The target is an MmpS family transport accessory protein from Sphingobacterium, possibly a single domain of it: MKNLRNLSLILLSLTFTLSSCSKDDEPTPGSETKEVQYKIIGSTGVNISTIVYYDGDTPVSKTGNFGSEWTSEAKISTKTPMISANGMGPNDNSTLKAQIIVDGKVVKESAASTGKILQTNVSLF

The starting binder is an 87-residue minibinder: SRKRRRKKIIKAIKQQFQQMFQEEYKEVFKKIFKIKKKILKENGEEPTEEIKKLLQKYIQKTIQKPQKKQKKIYKKMLKIIEKIEKR

Structure prediction before any mutation:
């Protein structure tokens, strides 16, 4: 189970191969800015307590008692859409998942984590 | 009262653990941002699907270790709170 080294070699190999392509003066911008909304969804009785997400290039964090569902402001501008959240549920069947929403549609959703101690994350980059 | 004092202590413990968790996640997010920025700068304006998949795997691996650590710390916090509630 030594997959860390293979992943590093693949990343290095891809970087080496791709850097031989040179063209006109336009440096590659990397990724485009997206307008997103984040949503965290827990099952009944879950309390979401910690949320961290990108707004622009900067992580923003919140702590508190957000209940079983939390939604960010409608349009967050970022090149790095990503959110992580923690919560606690009343039983082993409690769930927590995260969504990234673009133009009112869910474009990425995490697999639901399960248990009394809940953690989720999702990224679109 | 004793009951109200106990509730204040438990609330303070929970808030301290939540603060520690958010600060660790912010540092992990800063690390992930730097890795993404470097990979995209070195590999062009539109990464291939293979590069996107590798970046996603790298992100998940980078966040997985602190998530496992935090789950263990949460379990310890719950034991501390249980001891306080029994006193």
């Amino acid at each position: 189970m030594k997959n860390l080294r293979n992943l590093s070699l693949i990343l290095l190999s891809l970087t080496f191969t791709l850097s031989s392509c040179s063209k006109d003066d336009e440096p590659t911008p990397g990724s485009e800015t997206k307008e997103v909304q984040y949503k965290i969804i827990g099952s009944t009785g879950v309390n979401i307590s910690t949320i961290v997400y990108y707004d622009g290039d900067t992580p923003v964090s919140k702590t508190g008692n957000f209940g079983s569902e939390w939604t960010s402001e409608a349009k967050i501008s970022t090149k790095t859409p990503m959110i992580s959240a923690n919560g606690m549920g009343p039983n082993d069947n409690s769930t927590l998942k995260a969504q990234i929403i673009v133009d009112g549609k869910v474009v990425k959703e995490s697999a639901a984590s399960t248990g009394k101690i809940l953690q989720t994350n999702v990224s679109l980059f | 009262s004793r009951k109200r004092r106990r509730k204040k202590i438990i609330k303070a413990i929970k808030q301290q653990f939540q603060q520690m968790f958010q600060e660790e996640y912010k540092e992990v997010f800063k690390k992930i941002f730097k890795i993404k920025k470097k990979i995209l700068k070195e590999n062009g304006e539109e990464p291939t699907e293979e590069i996107k998949k590798l970046l996603q795997k790298y992100i998940q691996k980078t966040i997985q270790k602190p998530q496992k650590k935090q789950k263990k710390i949460y379990k310890k916090m719950l034991k501390i709170i249980e001891k306080i509630e029994k006193r």

The site is formed mainly by target strands. The binder's first helix lies across target S49, V52, Y54, P59, S61 and T63 and reaches M82, while its second runs past target N86, M88, I117, Q119, N121 and S123. Both meet the target's terminal F125. All structures and outcomes described here are model predictions, untested by experiment. Each variant is built from and compared with the reference, the best design so far, and substitutions always name binder residues.

The first variant is F29V+K71I. Binder F29 sits against target V52, Y53, Y54, P59, M82, I83 and S84, while binder K71 touches target I117. The variant ranks far lower, and no reliable complex is predicted. Valine probably cannot fill the space of the ring, although the two substitutions cannot be separated here.

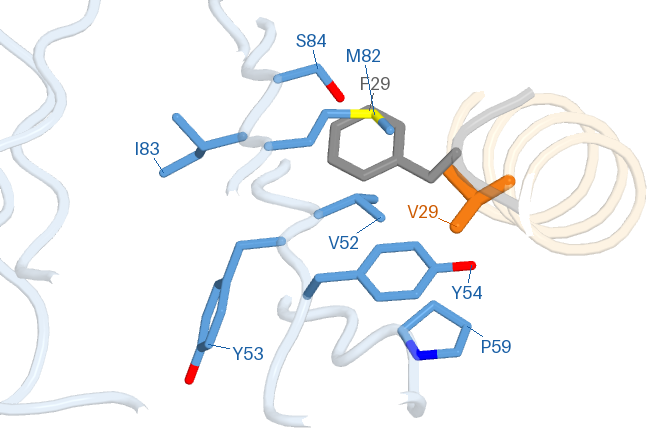
F29V near target V52, Y54 and M82, with the old side chain in gray, the new one in orange and target residues in blue. Dashes in these pictures mark polar contacts in a single prediction; the text counts only contacts that most of the models share.

F33T replaces a ring that rests on target Y54, D57 and T80 and has a backbone hydrogen bond to Y54. It underperforms in silico. Threonine keeps that bond and adds another to Y54, but leaves D57 and T80, and binder K26 and K30 lose target P59. The added bond apparently does not repay the lost packing.

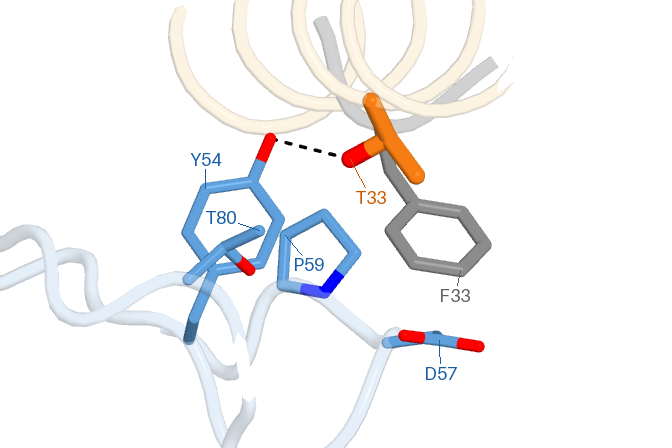
F33T with target Y54, D57, P59 and T80.

Q19H alters a first-helix residue that only grazes target T63. The variant comes out behind in the prediction. Histidine makes no consistent contact with the target, and so small a change in contacts does not explain the result.

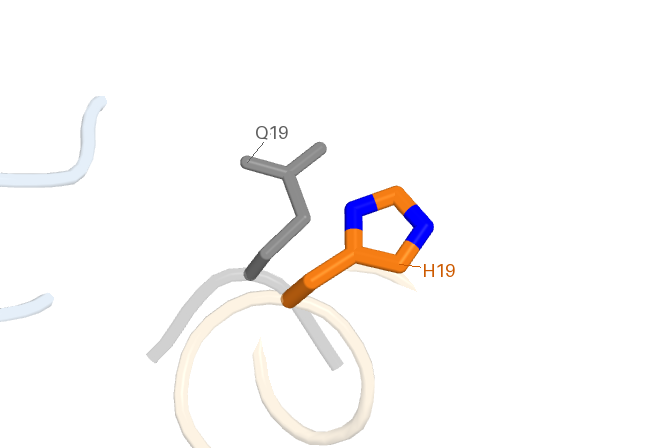
Q19H, with no target residue near enough to be drawn.

K75E reverses a charge in the second helix, where the lysine leans on target I117. The substitution is predicted to be tolerated, ranking about level, and is not carried forward. Glutamate touches I117 too, suggesting that the contact depends on the side chain's aliphatic stem more than its charge.

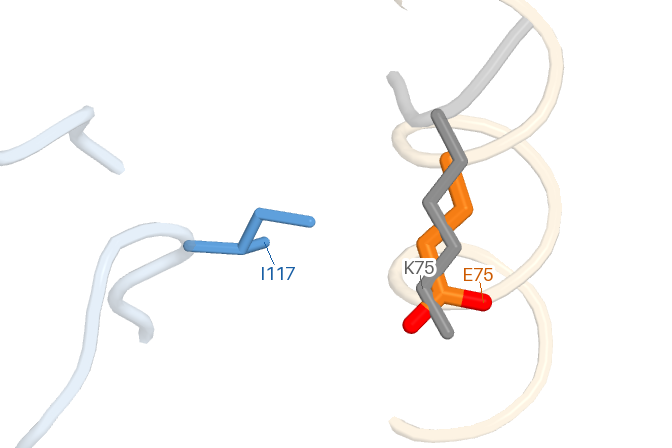
K75E beside target I117.

F29W+K36L enlarges the ring lying among target V52, Y54 and M82, and replaces a lysine that hydrogen-bonds to the backbone of target K79 and touches T80 and F125. The modelled interface deteriorates severely, leaving no dependable pose. Tryptophan may be too large for the space, though leucine could also contribute.

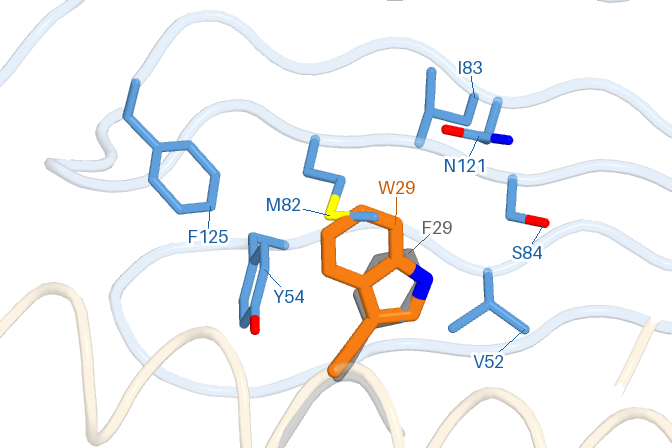
F29W superposed on the reference pose, with target V52, Y54, M82 and S84.

Q22A shortens a first-helix glutamine that hydrogen-bonds to target S61 and lies against S61 and T63. This variant ranks far higher and becomes the reference. Alanine merely brushes target T50, V52, S61 and T63. A small, helix-favoring residue plausibly lets the helix settle against the strands, which may be worth more than the hydrogen bond.

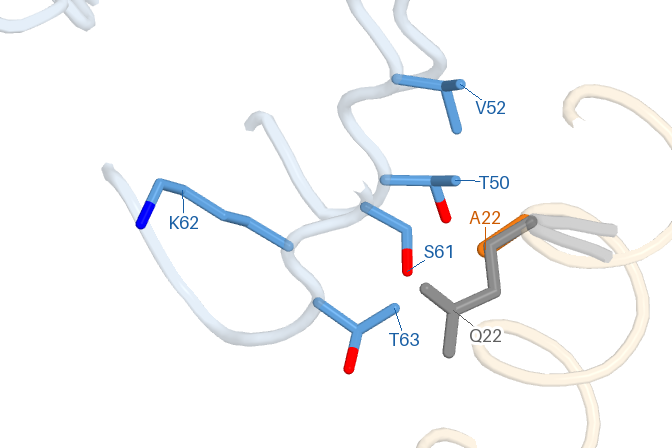
Q22A facing target T50, V52, S61 and T63.

Q56V+Y74H changes both ends of the second helix's contact surface. Binder Q56 hydrogen-bonds to target S123, including its backbone, and binder Y74 covers target N86, M88 and I117. The pair underperforms by a wide margin. Valine has no stable contact, histidine retains M88 and I117 but not N86, and binder Q60 loses its bond to target N121. The missing hydrogen bonds are a likely cost, but neither substitution is isolated.

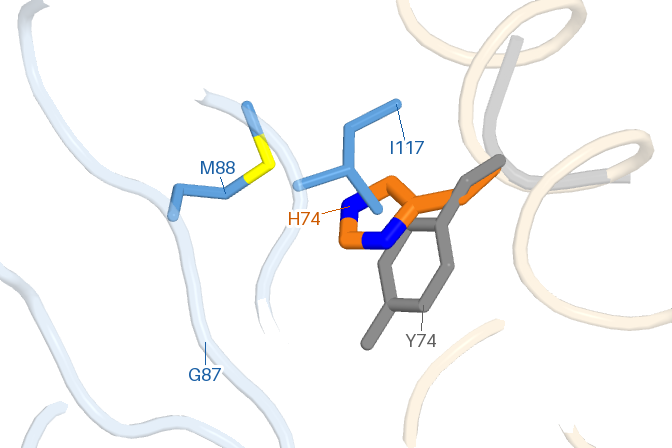
Y74H near target M88 and I117, with the old binder superposed on the new pose.

In I32E+E46D, binder I32 starts against target M82 and F125, and the binder's loop residue E46 is hydrogen-bonded to target S31. The combination is predicted to be highly damaging, and the binder cannot be placed with confidence. A carboxylate would suit that nonpolar patch poorly, while the shorter aspartate might not reach S31.

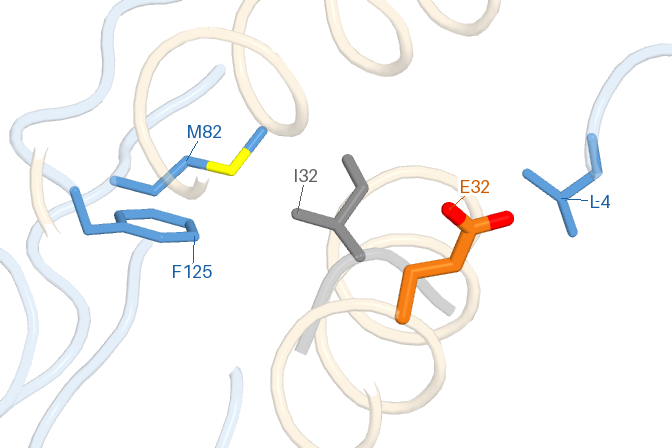
I32E superposed on the reference pose, with target L4, M82 and F125.

I32K changes the same isoleucine, against target M82 and F125, on its own. It also ranks far lower and yields no trustworthy pose. Since variants with either charge fare badly, the patch seems to need a nonpolar partner.

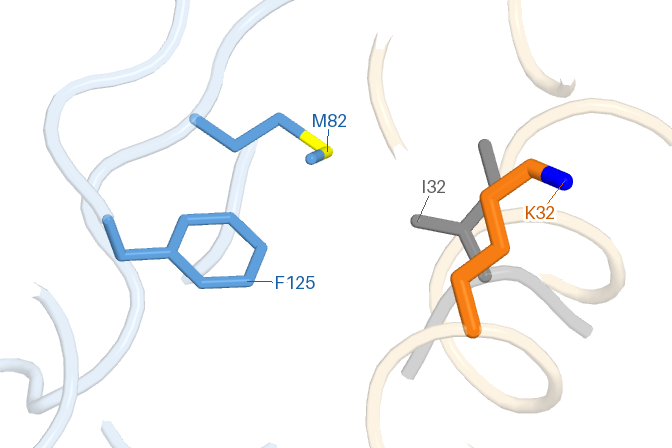
I32K with target M82 and F125.

F29K exchanges the ring between target V52, Y54, P59 and M82 for a flexible, charged chain. The variant falls far behind in the prediction, with no settled binding mode. Lysine presumably lacks the ring's shape and would bring charge into a largely hydrophobic environment.

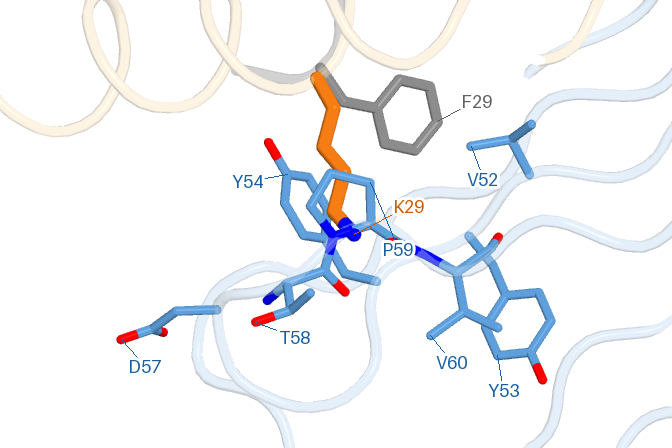
F29K superposed on the reference pose, with target V52, Y53, Y54 and P59.

Y25D+L55R affects both helices. Binder Y25 now lies on target T50, V52, S84 and N86, hydrogen-bonding to N86, and binder L55 touches target F125. The modelled interface deteriorates sharply. The binder adopts a different pose in which neither new residue holds a contact, probably because charged groups replace packing surfaces; their separate effects are unknown.

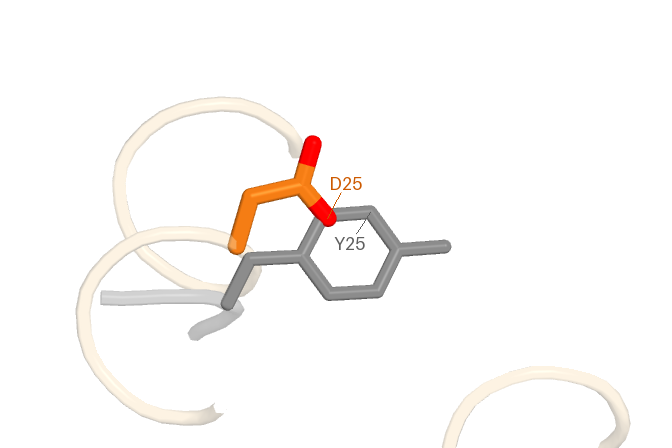
Y25D, with the old binder superposed on the new pose and no target residue near enough to be drawn.

I59A trims a second-helix side chain that meets target M82 and F125. It outperforms the reference in silico and replaces it. Alanine keeps only F125; binder L55 loses F125 and binder Q60 its bond to target N121, while binder Y74 gains a hydrogen bond to target N86. The helix may sit more comfortably with less bulk, but the contacts alone do not explain the gain.

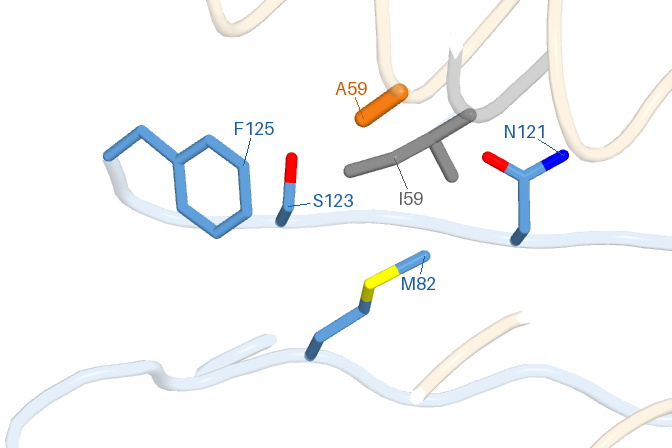
I59A with target M82, N121, S123 and F125.

F21Y+K52F modifies two marginal contacts: binder F21 skims target T50 and N86, and binder K52 skims target F125. The variant ranks far lower. Yet tyrosine hydrogen-bonds to target S84 and the A85 backbone, and phenylalanine reaches target P29, G30, L124 and F125. Binder Y25, however, loses target T50 and N86, so the new contacts may displace more useful ones.

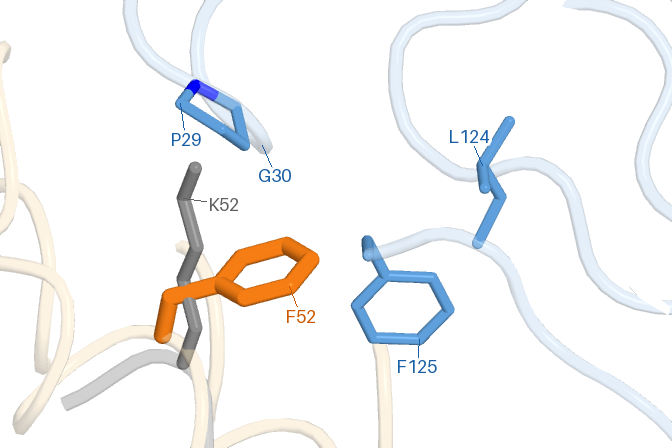
K52F with target P29, G30, L124 and F125.

K26T replaces a first-helix lysine stretched over target V52, P59 and S61. The change is predicted to be severely damaging, and no credible complex emerges. Threonine, being short and β-branched, probably covers less of this surface and suits the helix less well.

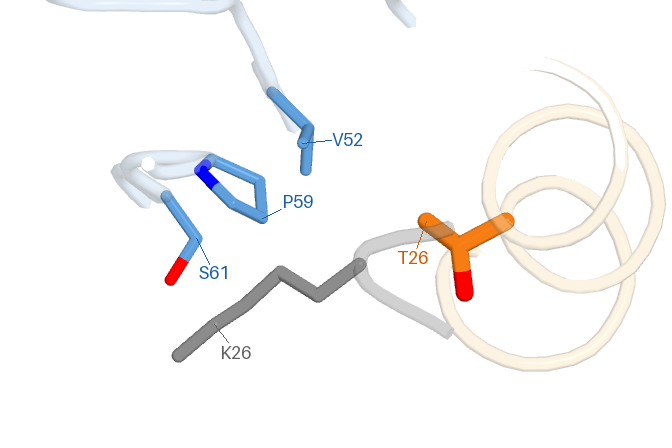
K26T superposed on the reference pose, with target V52, P59 and S61.

In K36Y+Y74M, the lysine bonds to the backbone of target K79 and touches T80, while the tyrosine bonds to target N86 and lies on N86, M88 and I117. The modelled interface improves, and both substitutions enter the reference. Binder Y36 rests on target K79 and T80, and binder M74 keeps the old packing partners and adds target Q119. Binder L55, Q56 and A59 also gain packing on target F125, S123 and M82, respectively. Better packing seems to outweigh the lost hydrogen bonds, although neither substitution can be credited alone.

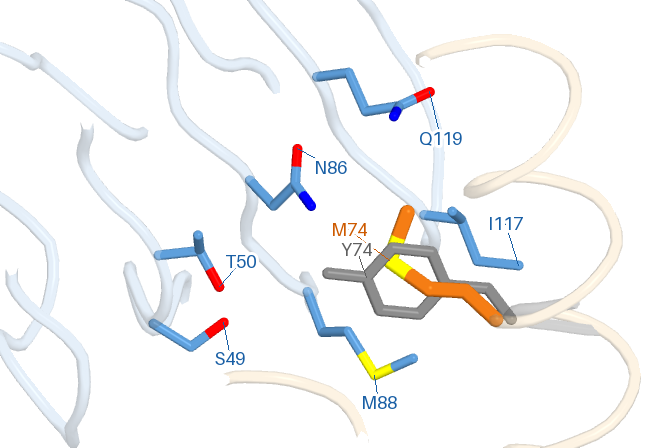
Y74M with target N86, M88, I117 and Q119.

Q56E converts an amide that hydrogen-bonds to target S123 and to the backbone of S123 and F125 into a carboxylate. It comes out far behind, without a reliable pose. Glutamate has nearly the same shape but, like the earlier valine, cannot donate a side-chain hydrogen bond. Its charge may also be unwelcome near the target's C-terminus.

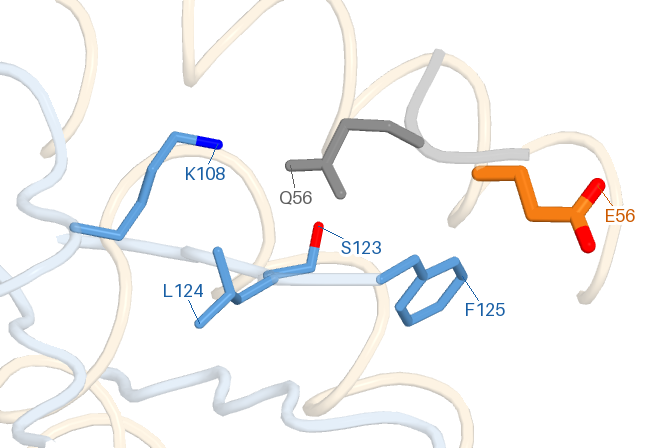
Q56E superposed on the reference pose, with target K108, S123, L124 and F125.

F29Y adds a hydroxyl to the ring surrounded by target V52, Y54, M82 and S84. The variant underperforms heavily, and its placement is uncertain. Together with the other replacements at this position, this suggests a close-fitting nonpolar space that cannot accept even a small polar extension.

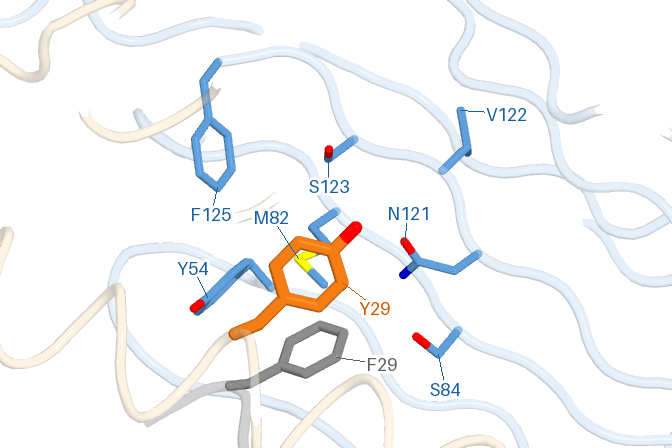
F29Y superposed on the reference pose, with target Y54, M82, S84 and N121.

F33G+Y36R removes two neighboring rings, one on target Y54, D57 and T80 and the other on target K79 and T80. It ranks lower. Glycine scarcely reaches Y54. Arginine bonds to the K79 backbone and touches T80 and F125, but approaches the like charge of target K34, and binder Q56 loses contacts with target S123. Lost packing, as with F33T, and charge repulsion could both contribute.

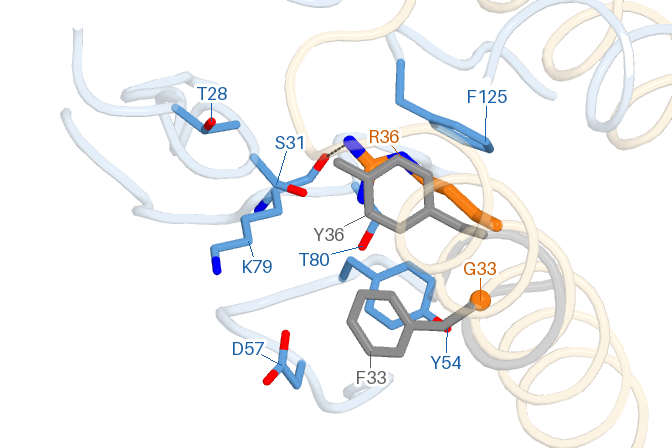
Y36R and F33G with target Y54, D57, K79, T80 and F125.

K34W changes a first-helix lysine that has no lasting contact with the target. The variant comes out far behind in the prediction and has no well-defined pose. The reference's contacts offer no explanation for this.

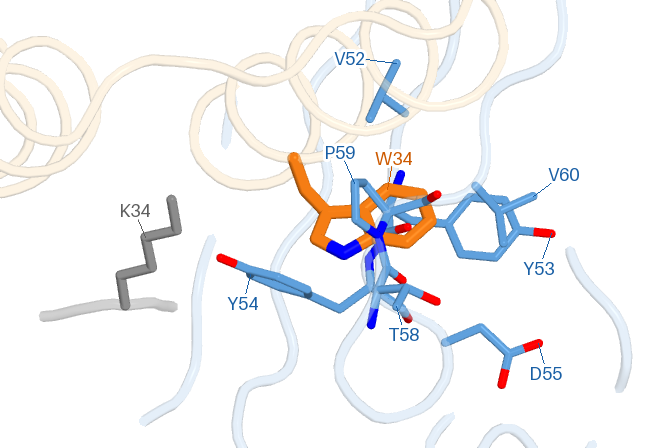
K34W superposed on the reference pose, with target Y54, D55, T58 and P59.

The best design overall is therefore Q22A+K36Y+I59A+Y74M, which ranks far higher than the start and has a confidently predicted interface: SRKRRRKKIIKAIKQQFQQMFAEEYKEVFKKIFKIYKKILKENGEEPTEEIKKLLQKYAQKTIQKPQKKQKKIMKKMLKIIEKIEKR

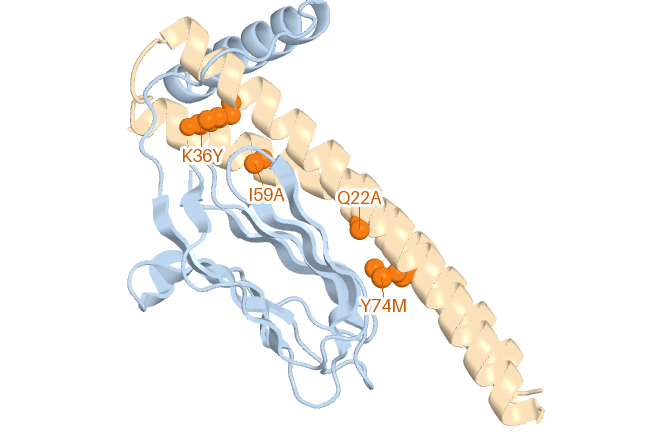
The final complex, with the target in pale blue, the binder in pale orange and side chains that differ from the start as orange spheres.

For this target, the predictions favor a hydrophobic center supplied by the binder's first helix. Position 29 is best left as phenylalanine against target V52, Y54 and M82, position 32 as a nonpolar residue against target M82 and F125, and position 33 as an aromatic over target Y54. A long side chain at 26 covers target P59, and Y25 appears useful against target T50 and N86, though it was never changed alone. On the second helix, glutamine at 56 provides hydrogen bonds around target S123.

Around this center, the models prefer alanine at binder positions 22 and 59, and tyrosine at 36 paired with methionine at 74, while 75 accepts either charge. They disfavor charge at 29, 32 or 56, small residues at 26 or 33, tryptophan at 34, and added aromatic contacts that come at the expense of the existing fit.